# Designing a nanobody against an Smr domain-containing protein

The target, an Smr domain-containing protein from the FCB group: MLRTIDIAHAGQTSSEAIILLEVAISKAKEEGVVAVKIIHGLGSGSIAEKVRSWAQEQKGRFKAVIPGEDYNAFNKDAVNMRSEISNKQDRDFNSRNPGVTIFWL

The starting nanobody: QVQLQESGGGLVQSGGSLRLSCAASRNISDIDFMGWYRQAPGNQRELVASITSYGKLNYVDSVKGRFTISRDIAENTVYLQMNSLNPEDTAVYYCKGIELLRTRVEAYWGKGTQVTVSS

A model of the two together, with the target as the first chain:
């Protein structure tokens, strides 16, 4: 299962967004979810920058972190993650969408 | 819709203590983020302390060691214990709750409570 959560488009600050990202990942791990797609928006908002920076600080916590712009058939982490997902319908696959980041738990 | 009501504000001398309460209209164990914010005149509203549904605490540096956020699930209330107060802590304090719904976030604010710290 790939879970999608939009943390950018309800007026939250970048600090709130990172706290909510942690909660969203904790909930997903508790429920046995394979991966979480975080919608954080484009780099014009500081939330995108904070999510990407936060992800780089998470040593060994995830099987992979897949930027939306690299979510394609040439990324072996993306391909391997999708082999664990029964429903592979995903409009962001091969779309180079920089407004999302995918966390393979 | 969640309603939040703050109480416990008032006038206190420097070095004193206050305990703020934020009562929620429904079960706070279902609210993913509860936070205290403050706004002094002419300033932006800033986060002071927060607690998540998983119990993770966060404090801004200026209040670490002086303020403690806690919750009482049975009373549906979040508290802010404020110790060693100084005049720079003078502000309207607001409670905020945030829920992670399946695909979106919803946020709720209280109306605020005034804290005034005299020298």
């Amino acid at each position: 299962m790939l879970r999608t959560i939009d943390i950018a488009h309800a007026g939250q600050t970048s600090s709130e967004a990172i706290i909510l990202l942690e909660v969203a990942i904790s909930k997903a791990k508790e429920e046995g979810v394979v991966a979480v797609k975080i919608i954080h928006g484009l780099g014009s908002g500081s939330i995108a920058e904070k999510v990407r920076s936060w992800a780089q600080e998470q040593k060994g916590r995830f099987k992979a972190v897949i930027p939306g712009e690299d979510y394609n058939a040439f990324n072996k982490d993306a391909v391997n993650m999708r082999s664990e997902i029964s429903n592979k319908q995903d409009r962001d696959f091969n779309s180079r969408n920089p407004g999302v980041t995918i966390f393979w738990l | 819709q969640v309603q939040l009501q703050e109480s416990g504000g008032g006038l206190v001398q420097s070095g004193g203590s206050l305990r703020l309460s934020c009562a929620a209209s429904r079960n706070i164990s279902d609210i993913d983020f509860m936070g205290w914010y403050r706004q002094a005149p002419g300033n932006q509203r800033e986060l002071v302390a927060s607690i998540t549904s998983y119990g993770k605490l966060n404090y801004v540096d200026s209040v670490k060691g002086r303020f403690t956020i806690s919750r009482d699930i049975a009373e549906n209330t979040v508290y802010l214990q404020m110790n060693s107060l100084n005049p720079e802590d003078t502000a309207v304090y607001y409670c905020k709750g945030i829920e992670l719904l399946r695909t979106r976030v919803e946020a709720y604010w209280g109306k605020g409570t005034q804290v005034t710290v005299s020298s």

Each chain is numbered sequentially, without an antibody numbering scheme. The site is a target helix running through Glu16 to Glu30, beside a strand (Thr4 to Asp6) and the loop that follows it.

At the start, the nanobody's Phe33, Thr52, Tyr54, Ile98 and Leu100 lie against the helix. Its Asp32, Lys56 and Lys96 form salt bridges with target Lys27, Glu22 and Glu16, respectively. All structures and binding effects here come from calculation, with nothing measured.

## The helix face and its borders

What happens when the nanobody takes S50A and L100Y? The mutant is a poorer predicted binder than the start. In CDR2, Ala50 only grazes target Ile19, as serine did. In CDR3, Tyr100 keeps leucine's contacts with target Ile5, Leu20, Val23 and Ala24, reaches Lys27 and hydrogen-bonds to the Leu20 backbone. However, the nanobody's Thr103 loses its backbone bond to target Asp6, perhaps because the ring displaces the loop.

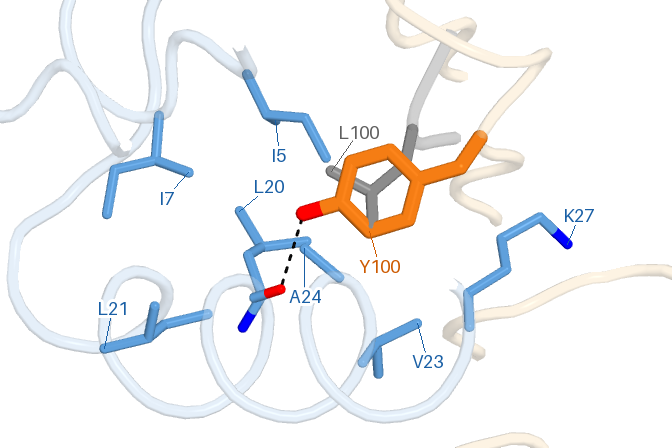
L100Y near target Ile5, Leu20, Val23 and Lys27, with the old side chain gray, the new one orange and target residues blue. Throughout, dashed lines are the polar contacts of just the one model drawn; the text counts only contacts that most of the models share.

How do F33L, K96R and L100S fare together? They rank far lower, and no reliable bound arrangement emerges. They replace the residues touching target Ile19, Glu16 and the hydrophobic patch around Leu20. Small, polar serine seems ill suited to that patch, though any of the three could be responsible.

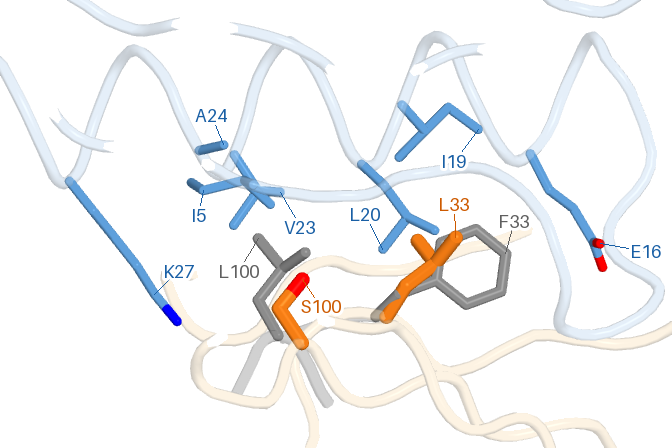
L100S and F33L with target Ile5, Ile19, Leu20 and Val23.

What about Y54F, R102H and V105S? This mutant is a better predicted binder and becomes the current lead. Phe54 still rests on target Val23, Ser26 and Lys27, giving up tyrosine's hydrogen bonds to Glu30 and the Lys27 backbone. His102, like arginine, only brushes the strand, and Thr103's bond to target Asp6 disappears. Ser105 replaces valine's faint contacts with a hydrogen bond to target Gln12, a plausible but unisolated source of the gain.

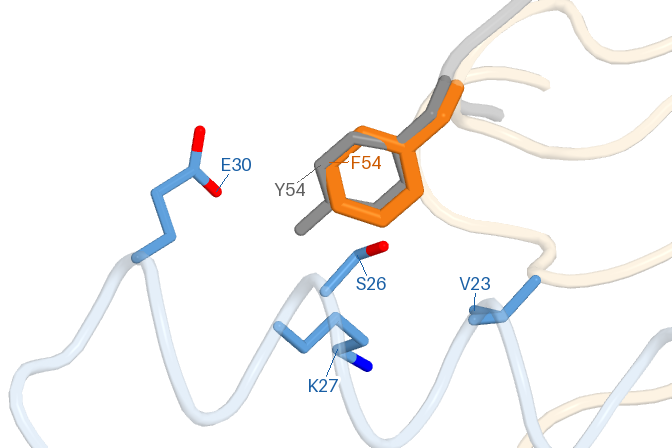
Y54F beside target Val23, Ser26, Lys27 and Glu30.

## CDR1, CDR2 and their neighbors

What do F33K and T52L do to the current lead? They are predicted to impair binding severely, leaving no dependable model of the complex. Phe33 covered target Ile19 and Thr52 met Val23. Lysine may bring charge onto a nonpolar surface, and leucine may crowd a spot that fitted threonine.

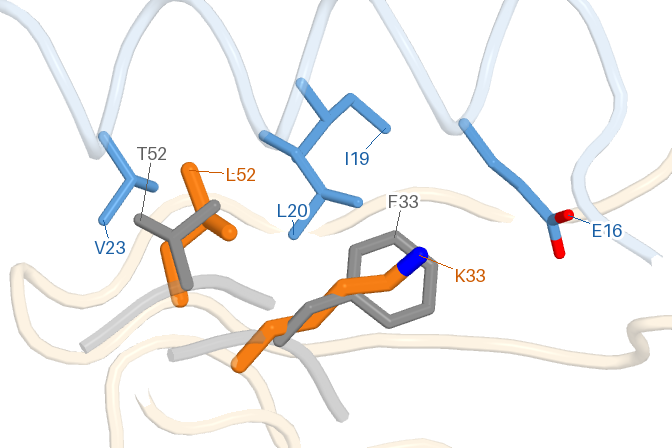
F33K and T52L near target Ile19 and Val23.

And F33M, S53N and F54L? The calculation disfavors them. Met33 retains the contact with target Ile19, and Asn53, like serine, hardly reaches the helix. Leu54 only skims the residues that the phenyl ring covered, while Leu100 slips off target Val23 and Ala24. A flat ring may fill position 54 better.

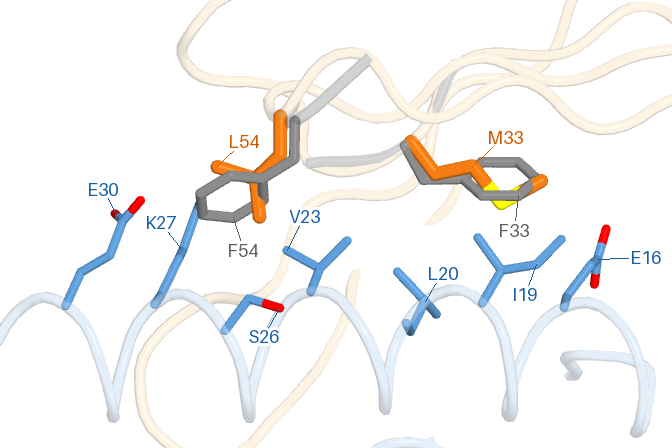
F54L and F33M with target Ile19, Val23, Ser26 and Lys27.

How does a mutant with D32N, S50G and H102F compare? It ranks lower. Asn32 stays against target Val23 but, being neutral, loses the salt bridge to Lys27, which is the likeliest cost. Gly50 drops a marginal contact with target Ile19, and Phe102 remains peripheral to the strand.

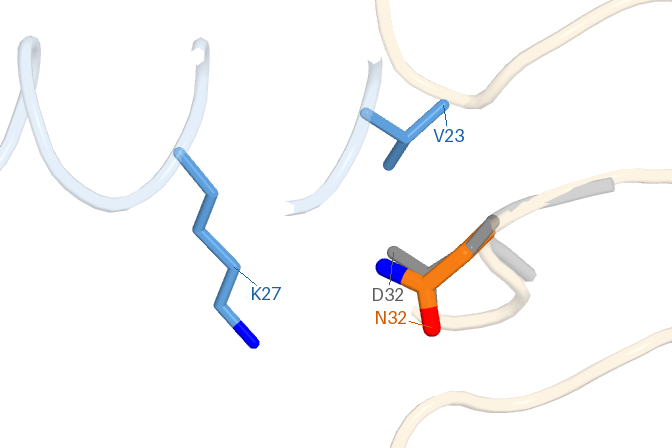
D32N beside target Val23 and Lys27.

What is the effect of the larger rings in F33W and S105F? They give a poorer predicted binder. Trp33 extends from target Ile19 to Glu16 and Leu20, and Phe105 trades the Gln12 hydrogen bond for contact with Ile7 and Leu20. Thr103 regains its bond to target Asp6, but Leu100 loses Leu20, Val23 and Ala24. The rings may be crowding it out.

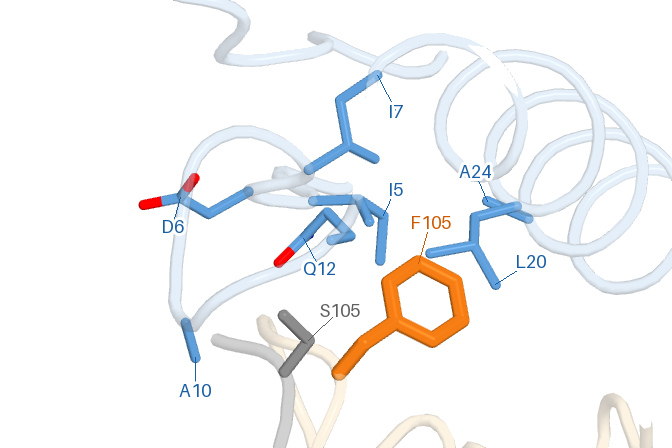
S105F among target Ile7, Gln12 and Leu20.

How do F54E and R104V perform? They are predicted to impair binding. Glu54 hydrogen-bonds to target Ser26, but sacrifices the ring's packing and puts a negative charge near Glu30, which probably repels it. Val104 makes only glancing contact with target Asp6, as arginine did.

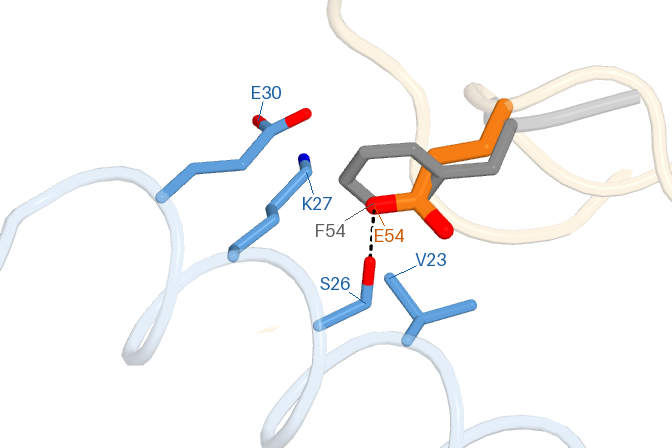
F54E near target Ser26, Lys27 and Glu30.

## The hydrophobic patch and its surroundings

What follows from L100H and L101P? The mutant ranks lower. His100 keeps target Ile5 and Leu20 and bonds to the Asp6 backbone, but leaves Val23 and Ala24. Pro101 loses leucine's light touch on target Ile5. Although Thr103 also bonds to Asp6 again, these polar gains apparently do not repay the lost hydrophobic cover.

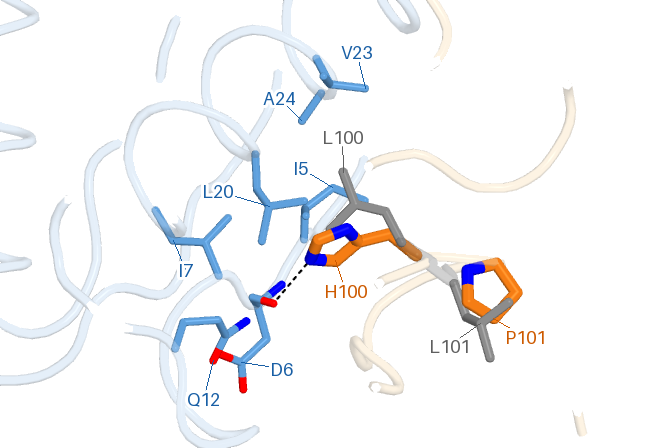
L100H and L101P with target Ile5, Asp6, Leu20, Val23 and Ala24.

What if F33T accompanies F54Y, a return to tyrosine? The pair is strongly disfavored by the calculation. Thr33 still meets target Ile19, and Tyr54 recovers its hydrogen bond to Glu30 while losing Val23. The contacts do not explain so large a drop. Since the start also had Tyr54, the smaller residue at 33 is the stronger suspect.

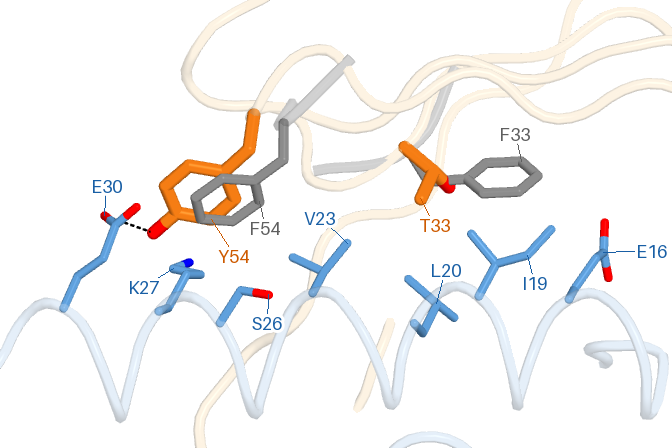
F54Y and F33T with target Ile19, Val23 and Glu30.

Where do D32L, T52R and S105T leave the design? It is a much poorer predicted binder, with no trustworthy placement on the target. Leu32 cannot pair with target Lys27, and Arg52 brings a long, charged side chain where threonine met Val23. Thr105 retains a hydroxyl, but whether it could still reach target Gln12 is unknown.

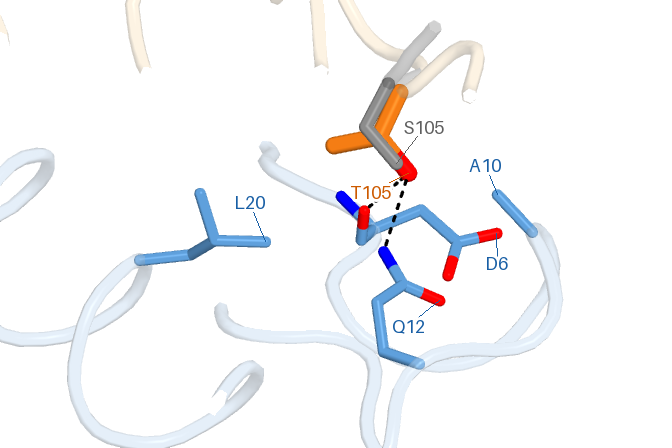
S105T near target Asp6, Gln12 and Leu20.

What do the charged mutations H102D and S105K bring? The ranking is essentially unchanged, and the current lead stays. Asp102 sits loosely by the strand, as histidine did. Lys105 gives up the hydrogen bond to target Gln12 for scattered light contacts. Added packing of Asp32 on target Lys27 and Phe33 on Leu20 may compensate.

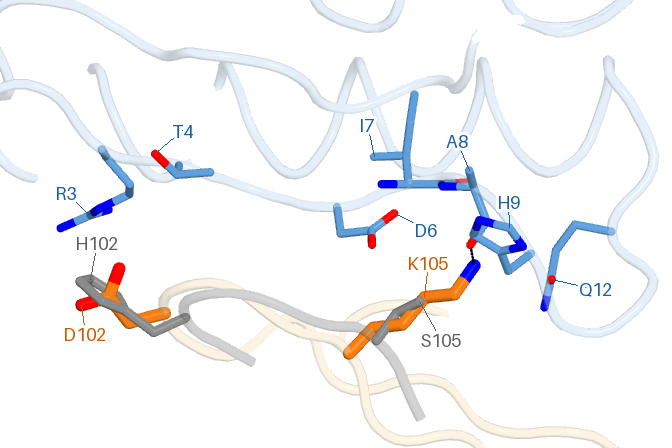
H102D and S105K with target Arg3, Thr4, Asp6 and Gln12.

How about L100I with T103P? Predicted binding is about the same, so neither is kept. Ile100 covers the same target residues as leucine, suggesting that either shape fits. Pro103 makes a backbone bond to target Asp6, which threonine only brushed in the lead, and Phe33 gains Leu20. Meanwhile, Ser105 loses its bond to target Gln12.

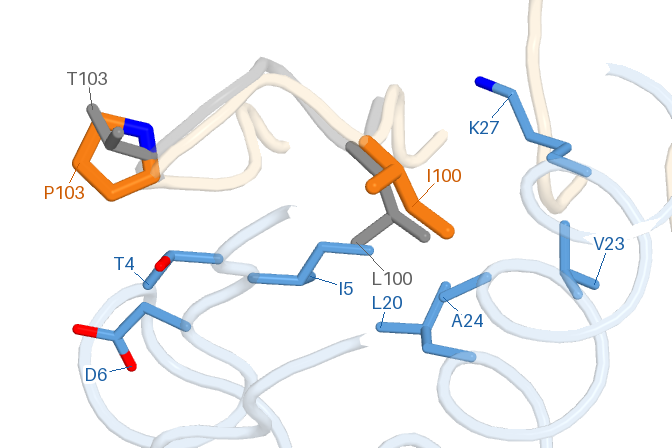
L100I and T103P with target Ile5, Asp6, Leu20 and Val23.

What comes of T52V and L100T? This mutant ranks far lower. Val52 preserves threonine's contact with target Val23, but Thr100 holds only Ile5, abandoning Leu20, Val23 and Ala24. It is probably too short and polar to span the patch.

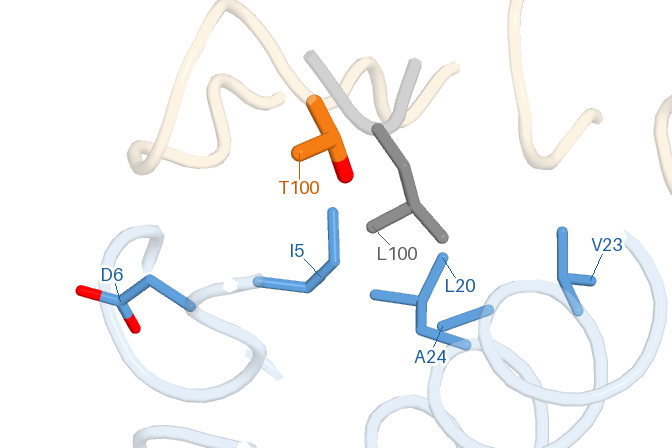
L100T with target Ile5, Leu20, Val23 and Ala24.

## CDR3 along the strand and loop

What do the smaller residues in L101G and E106A do? They are predicted to improve binding, and both enter the current lead. Where leucine merely grazed target Ile5, Gly101 forms a backbone-to-backbone hydrogen bond with Asp6. Ala106 lightly touches target Ala10, whereas glutamate had no stable partner. Leu100 adds target Ile7, His102 bonds to the Thr4 backbone, and the Ser105 backbone bonds to Asp6. Glycine's flexibility may let the loop settle against the strand, although removing a negative charge could also help.

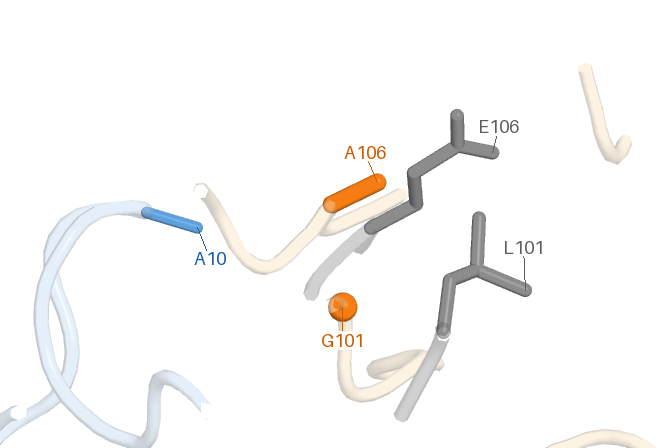
L101G and E106A, with target Ala10.

How does this lead respond to I98N and S105Y? The calculation disfavors them heavily. Asn98 largely loses isoleucine's hold on target Leu20. Tyr105 rests on target Ala10 but forfeits serine's hydrogen bonds to Asp6 and Gln12. The contacts just gained at 100, 101 and 102 also vanish, suggesting a displaced loop, despite a salt bridge from Lys56 to target Glu22.

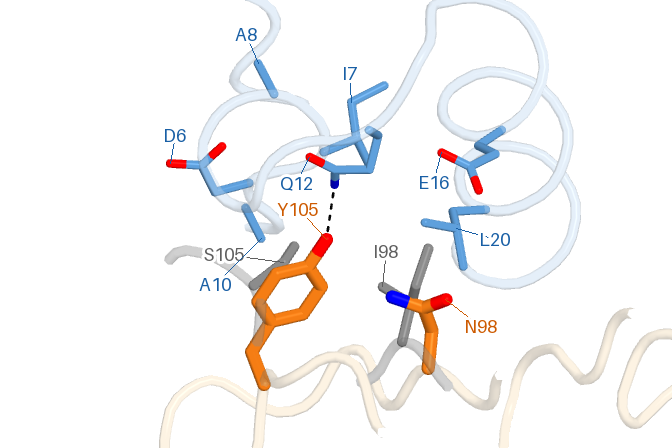
S105Y and I98N with target Asp6, Ala10, Gln12 and Leu20.

What results from E99L and H102D? The mutant ranks higher and becomes the current lead. Neither glutamate nor leucine at 99 has a lasting target contact. Asp102 loses histidine's bond to the target Thr4 backbone and only brushes Thr4, Ile5 and Ile39. These contacts leave the gain unexplained.

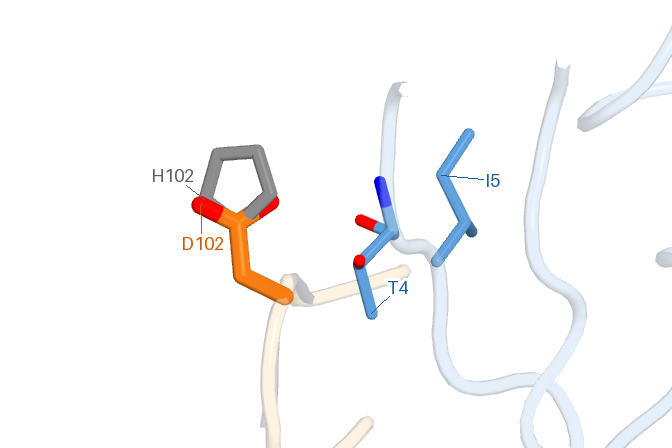
H102D beside target Thr4 and Ile5.

## The resulting interface

The best design overall carries Y54F, E99L, L101G, R102D, V105S and E106A. It is a far better predicted binder than the start, with a confidently modelled interface.

Its sequence: QVQLQESGGGLVQSGGSLRLSCAASRNISDIDFMGWYRQAPGNQRELVASITSFGKLNYVDSVKGRFTISRDIAENTVYLQMNSLNPEDTAVYYCKGILLGDTRSAAYWGKGTQVTVSS

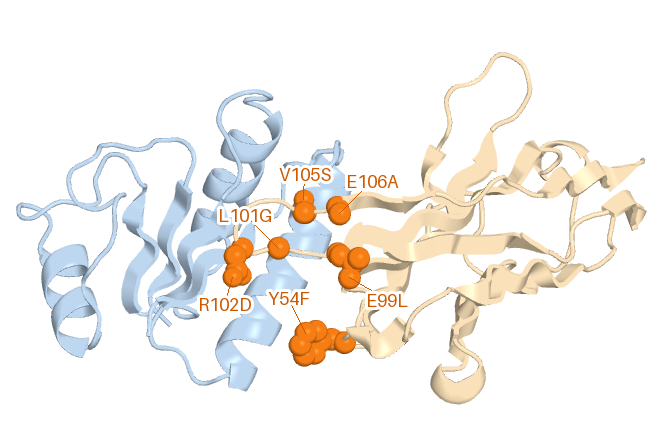
The whole final complex, with the target pale blue, the nanobody pale orange and side chains that differ from the start as orange spheres.

## What the target wants

The predictions favor hydrophobic cover of the helix and the patch beside it: leucine or isoleucine at nanobody position 100, Ile98 on target Leu20, Phe33 on Ile19 and Leu20, compact Thr52 on Val23, and a phenyl ring at 54. Around these, they favor Asp32 paired with target Lys27, and Lys96 and Tyr37 with Glu16. Along the strand and loop, they favor Gly101 bonding to the target's Asp6 backbone and a small hydroxyl side chain, Ser105, reaching Asp6 and Gln12. Position 102 appears more permissive.

Because the mutations came in groups, individual preferences are inferences. The calculations argue against polar residues at 98 or 100, replacing Phe33, bulk at 52, aromatic rings at 105, losing the charge at 32, and an acid at 54 near target Glu30.